Q: The target is a DUF4325 domain-containing protein, or possibly one domain of it: MTKIELYNYTGDFAENKDIAKDLRINCIEPNIVNDSVQLDFNNITSATQSFIHALISNVIRINGVDVLDRLYFKNCNDQIKTIINIVVDYVQDGIFIDPEDM

The starting binder is a nanobody, numbered sequentially along its chain: QVQLQESGGGLVQAGGSLRLSCTTSGLTFSRTILSWFRQAPGEEREFVGAISVSDGSTDYADSVKGRFTISRDNAKNTFYLQMNSLKTEDTAVYYCAAGRRFFINDAPDYAYWGQGTQVTVSS

Predicted structure:
Amino acid sequence: MTKIELYNYTGDFAENKDIAKDLRINCIEPNIVNDSVQLDFNNITSATQSFIHALISNVIRINGVDVLDRLYFKNCNDQIKTIINIVVDYVQDGIFIDPEDM
Amino acid sequence: QVQLQESGGGLVQAGGSLRLSCTTSGLTFSRTILSWFRQAPGEEREFVGAISVSDGSTDYADSVKGRFTISRDNAKNTFYLQMNSLKTEDTAVYYCAAGRRFFINDAPDYAYWGQGTQVTVSS
Repeated sequence: MTKIELYNYTGDFAENKDIAKDLRINCIEPNIVNDSVQLDFNNITSATQSFIHALISNVIRINGVDVLDRLYFKNCNDQIKTIINIVVDYVQDGIFIDPEDM
Repeated sequence: QVQLQESGGGLVQAGGSLRLSCTTSGLTFSRTILSWFRQAPGEEREFVGAISVSDGSTDYADSVKGRFTISRDNAKNTFYLQMNSLKTEDTAVYYCAAGRRFFINDAPDYAYWGQGTQVTVSS
């Protein structure tokens, strides 16, 4: 299991889409093919939907919904869980990803 | 249908060891997380640890790390909680759980639960 401590990249407010994209391409995508990935939200007090979308949406779209059996979220507060569920549901409903968010 | 059943609870002296078992049935999908939770009287259920079905990797609460170990026996559809160096504050009802969602350390995110087994650590 590859463990990623998001606070080390974002501080307490996870909002920067460029950081999310860098984490997705450099840390999540290379490891999710053959391993599980844990995203640790410890010390993250809030996140934006655009950050979460940039972080995980393309991972789910490209690898299919079964990737959710290898992608784990730890230490999420209720706001962050709500956003993650919204983003996951959005991708599972087949809604196109905005190209500017890739 | 998914069923989980704990066994192995009991009375043990502080400093002792105990192994809990959780027998699973009806897991027809690749379940990614099998977990142990515990609940002391008047408290909410507390995450103890988890094991990933896909790669066998583990995660633990800080309060038990280094003392508790989770393992799995695929041939028996059973996973275990080995509890060493037990303390009186480890006294609780221990539950096994299986999650269909990807949140790993919060009890409301688990869909399937065992009935619980009592562990009592005496001083």

Where does it sit?

A: Across the target's strand at Y72 to K74, the following loop, and helix residues including K81, I84 and V88. CDR3 makes most contacts, while CDR1 and CDR2 meet the target's Y72. Every structure and outcome here comes from prediction, not from measurement.

Q: The first variant edits the binder with S30A and D59S. S30 in CDR1 grazes target D69, and D59 in CDR2 forms salt bridges with target K3 and K74. Is predicted binding up, down or flat?

A: Down, with no reliable pose. Removing the charge that pairs with two lysines is a plausible cause, though the edits aren't separated.

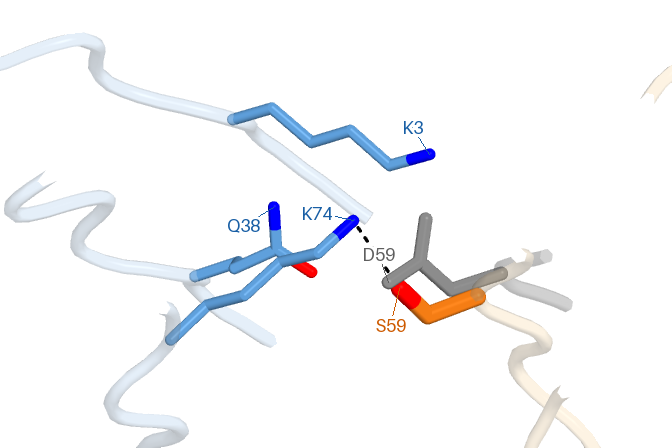
D59S beside target K3, Q38 and K74, with old side chains gray, new ones orange and target residues blue. Dashes in these pictures mark polar contacts in a single prediction; the discussion ignores those that don't recur across predictions.

Q: S57 in CDR2 rests against target M1, and P108 in CDR3 has no steady contact. Are S57A and P108R predicted to be deleterious?

A: No, advantageous, and this becomes the best design so far. A57 only brushes target M1 and S36. R108 forms a salt bridge with target D78, which may outweigh its closeness to the positive K81.

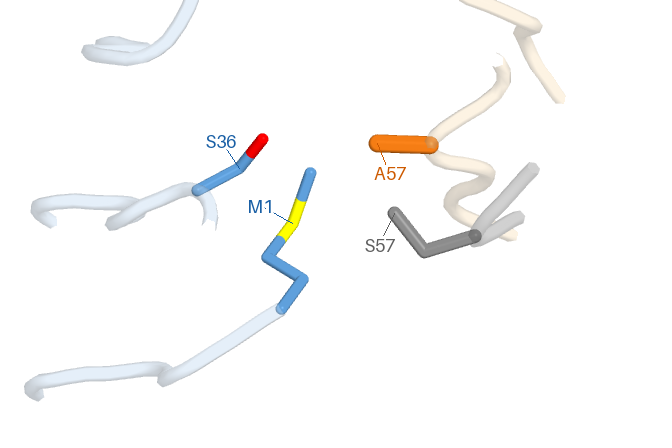
S57A with target M1 and S36.

Q: In CDR3, N105 hydrogen-bonds to target N75, and D106 pairs with target K81. Before I order N105R with D106E, is it expected to hurt binding?

A: Yes, badly, and the pose is uncertain. Both side chains lengthen, perhaps overshooting these close polar partners.

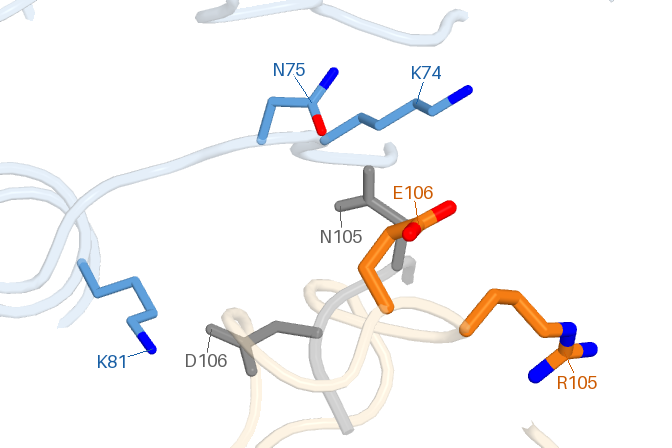
N105R and D106E with target K74, N75 and K81.

Q: In CDR3, R101 grazes target N85. F102 lies against target L68, F73, I84 and V88, its backbone bonded to F73's. Are R101T and F102W a predicted help, hindrance or neither?

A: Neither, so they aren't kept. T101 makes no steady contact. W102 retains the backbone bond and packing on F73 and V88, suggesting that a larger ring is tolerated.

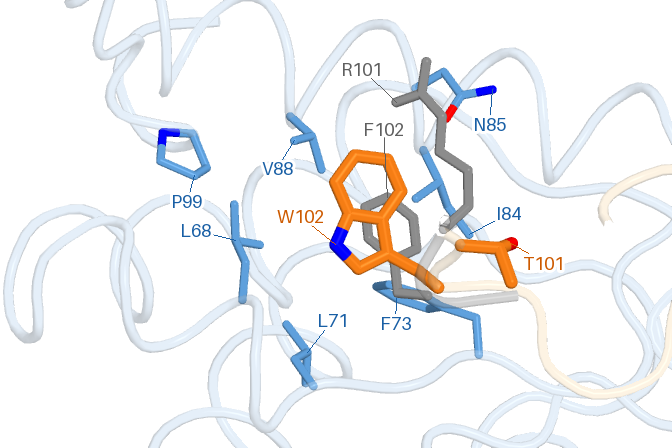
F102W and R101T near target L68, F73, I84, N85 and V88.

Q: S54 in CDR2 bonds to target D69's backbone. In CDR3, F103 nestles among target F73, C76, K81, I84 and N85, and D109 pairs with K81. Which way do S54L, F103Y and D109S move predicted binding?

A: Sharply down, with no dependable pose. The added hydroxyl may not suit that largely nonpolar pocket, but two polar partners also lose their matches.

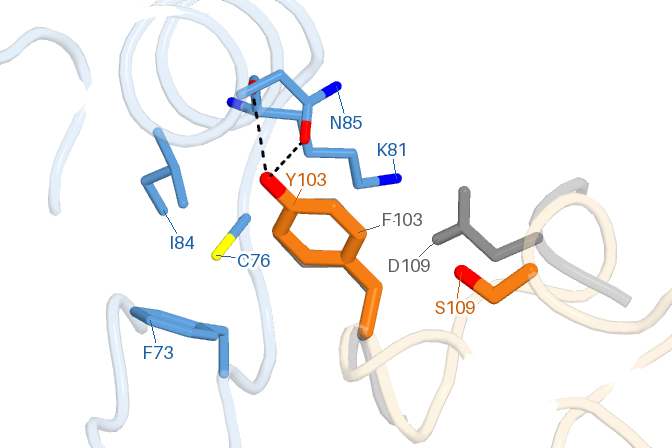
F103Y and D109S with target F73, C76, K81, I84 and N85.

Q: S52 in CDR2 packs against and hydrogen-bonds to target Y72. Is S52G deleterious in the model?

A: No, it is beneficial and is carried forward. G52 hardly meets Y72, but binder D55 now packs against and bonds to it, while binder S54 loses its bond to target D69. Glycine may let the loop settle differently around the tyrosine.

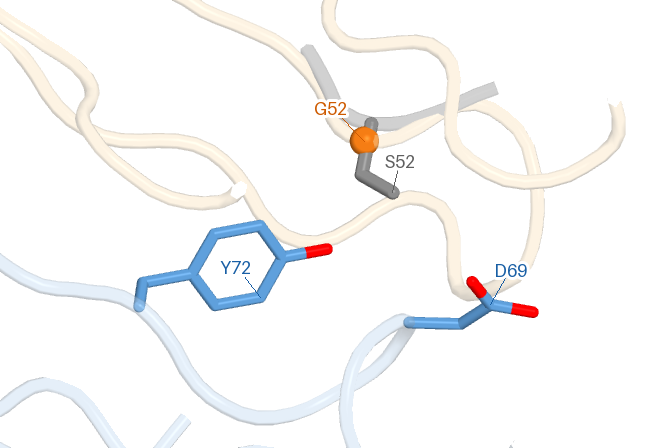
S52G with target D69 and Y72.

Q: F102 covers its hydrophobic patch, and neighbouring I104 lies on target Y72 and K74. Would ordering F102P with I104T mean weaker predicted binding?

A: Yes, much weaker. Both keep their backbone bonds to target F73, but P102 packs only against F73 and T104 only against Y72. Backbone pairing apparently needs nonpolar bulk alongside it.

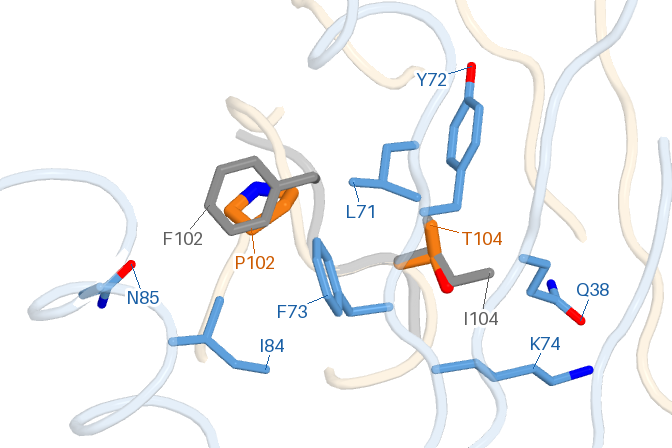
F102P and I104T near target Y72, F73, K74 and I84.

Q: D55 in CDR2 bonds to target S36 and Y72, and I104 still spans Y72 and K74. What is the predicted verdict on D55N with I104L?

A: A hindrance. N55 keeps both bonds and adds one to target D69's backbone, but stops packing on Y72. L104 trades K74 for target Q38. Either packing change could be responsible.

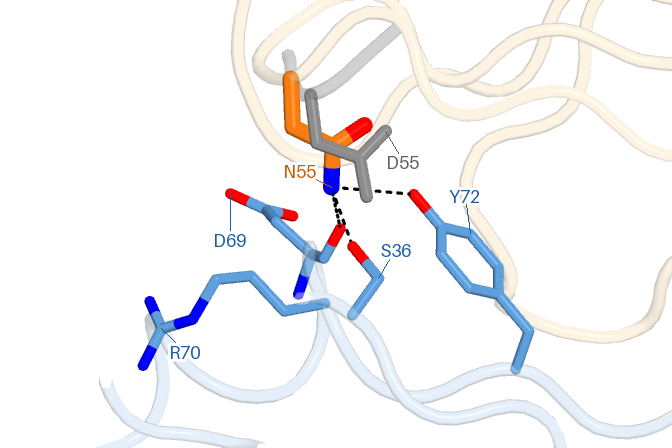
D55N with target S36, D69 and Y72.

Q: With those same D55 contacts, and F102 on its patch, do D55S and F102Y send predicted binding up, down or nowhere?

A: Up, and both stay. S55 keeps just the bond to target Y72. Y102 retains most of the packing and bonds to target N85, so its hydroxyl may suit the patch's polar rim. Binder R101 also bonds to N85, and binder I104 reaches target Q38. Neither edit earns sole credit.

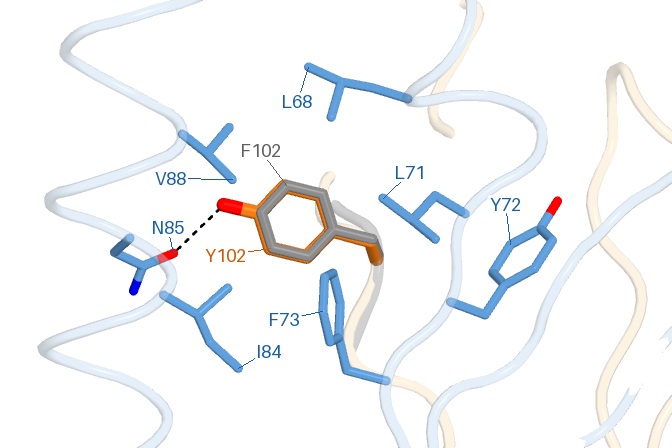
F102Y with target L68, F73, I84, N85 and V88.

Q: R31 in CDR1 touches target L68 and bonds to V65's backbone, G52 skims target Y72, and S54 rests on target D69. Are R31P, G52S and S54G expected to be harmful?

A: Yes, severely. S52 bonds to Y72 and D69's backbone, but P31 and G54 make no steady contact, and binder I104 leaves target Q38. Those losses may contribute.

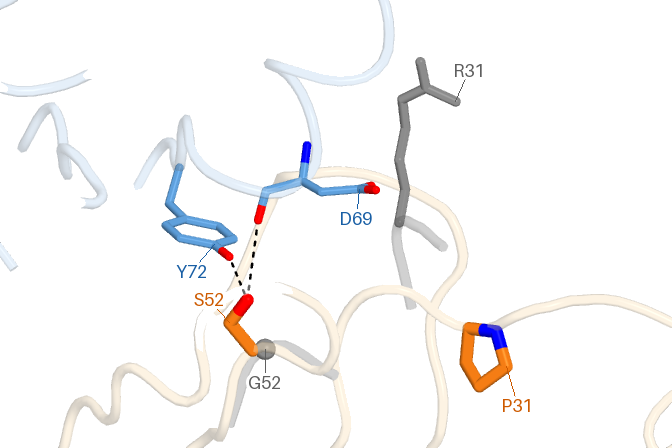
R31P and G52S near target D69 and Y72, with the old binder overlaid on the new pose.

Q: F103 fills its pocket, and D109 pairs with target K81. Before F103G with D109K goes on order, does predicted binding suffer?

A: Greatly, and no convincing pose emerges. Glycine would empty the pocket, and lysine would face a like charge.

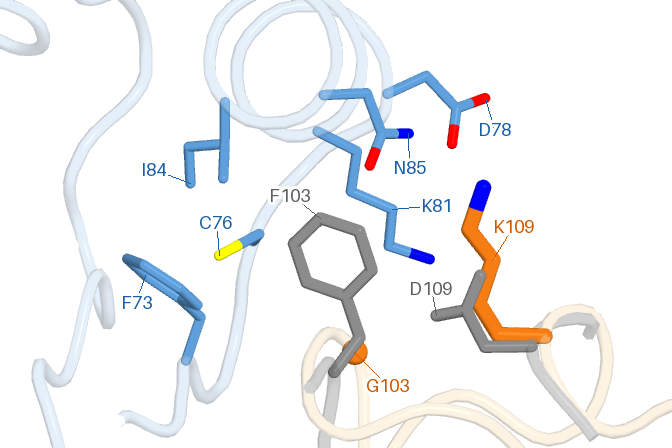
F103G and D109K near target F73, K81 and I84, with the variant overlaid on the earlier pose.

Q: From those same contacts, would F103V with D109W help or hinder in the model?

A: Hinder greatly, again without a trustworthy pose. Valine may underfill the pocket, and tryptophan cannot form the salt bridge. These positions always change together, so their effects remain entangled.

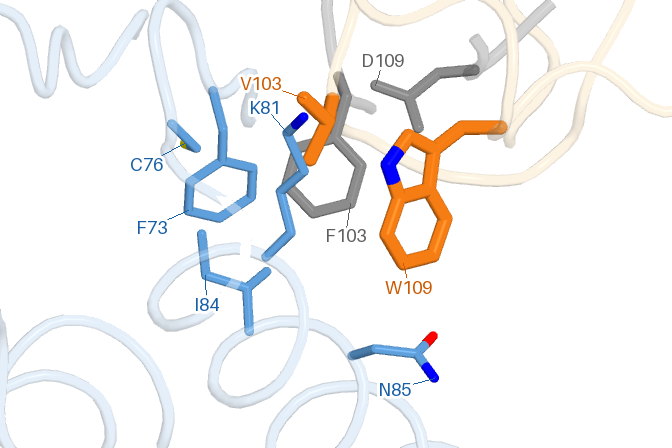
F103V and D109W with target F73, C76, K81, I84 and N85.

Q: G52 skims target Y72, A57 touches target M1, and R100 in CDR3 has no steady partner. Where does predicted binding go with G52S, A57S and R100K?

A: Far down. S52 bonds to Y72, S57 bonds to target S36, and K100 stays free. Binder R31 gains target D69 while binder I104 loses target Q38. These contacts don't explain so large a drop.

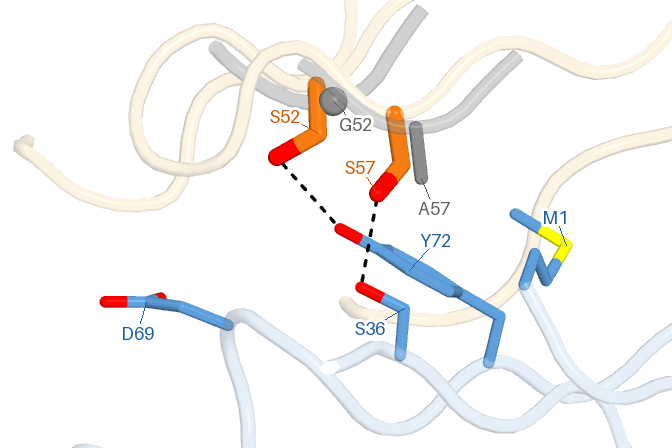
A57S and G52S with target M1, S36, D69 and Y72.

Q: I33 in CDR1 lies on target Y72, S54 on target D69, and D106 pairs with target K81. Are I33M, S54N and D106I predicted to be deleterious?

A: Yes, strongly. M33 keeps Y72 and N54 bonds to D69, but I106 only grazes target C76 and K81. Binder R31 and R101 also lose hydrogen bonds. The missing salt bridge is a likely contributor.

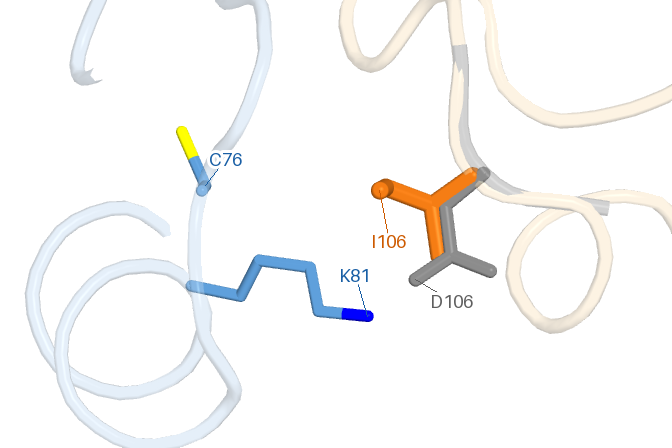
D106I with target C76 and K81.

Q: In CDR3, R100 and A111 lack steady contacts, while R101 bonds to target N85 and pairs with target D89. If I order R100K, R101S and A111Q together, is binding expected to suffer?

A: No, it improves, giving a new best design so far. None of the new residues holds a contact, and binder R31, Y102 and D109 each lose one, so the contacts leave the gain unexplained.

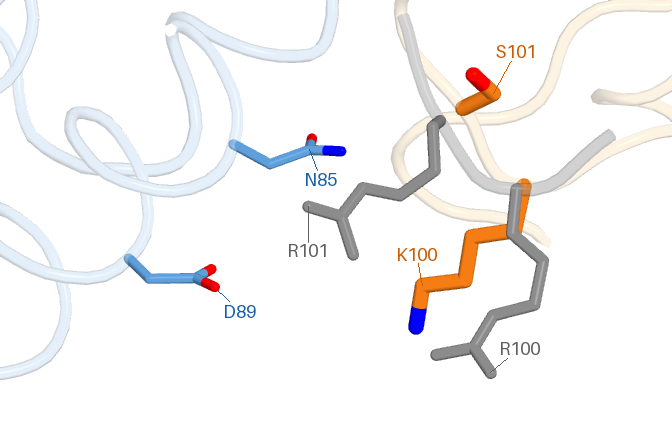
R101S and R100K with target N85 and D89.

Q: G52 still skims target Y72. Is G52S alone a predicted help, hindrance or neither?

A: A large hindrance, although S52 packs against and bonds to Y72, and binder R31 gains a salt bridge with target D69. Glycine's advantage may lie in loop shape, and this edit could account for much of the drop in the other G52S variants.

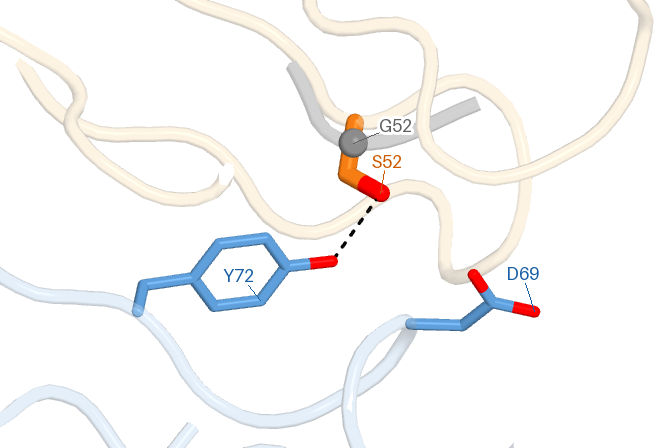
G52S with target D69 and Y72.

Q: Which design is best overall?

A: The one carrying S52G, D55S, S57A, R100K, R101S, F102Y, P108R and A111Q. It has a confidently modelled interface and far better predicted binding than the start: QVQLQESGGGLVQAGGSLRLSCTTSGLTFSRTILSWFRQAPGEEREFVGAIGVSSGATDYADSVKGRFTISRDNAKNTFYLQMNSLKTEDTAVYYCAAGKSYFINDARDYQYWGQGTQVTVSS

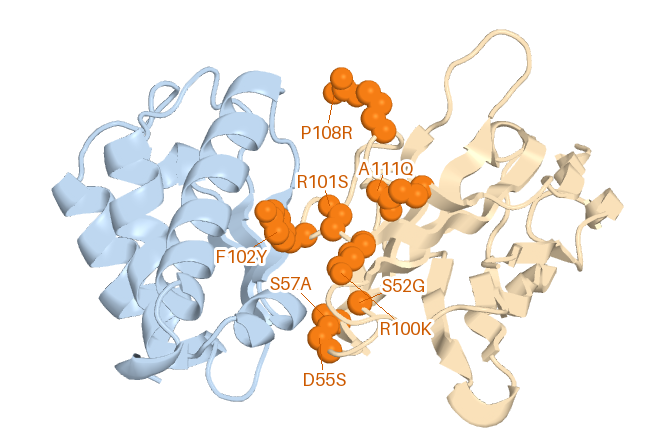
The final complex, with the target pale blue, the binder pale orange and side chains differing from the start as orange spheres.

Q: What does this target want from a binder?

A: The predictions favor a CDR3 whose backbone pairs with target F73, with an aromatic at 102, phenylalanine at 103 and isoleucine at 104 covering the nonpolar surface. Around that core, they favor binder N105 against target N75, aspartates at 106 and 109 for target K81, aspartate at 59 for target K3 and K74, and arginine at 108 for target D78.

In CDR2 they favor glycine at 52, the only preference isolated by single edits, with small residues at 55 and 57. They argue against restoring serine at 52, shrinking the hydrophobic core or removing the acids that face lysines. An extra hydrogen bond alone does not promise stronger predicted binding.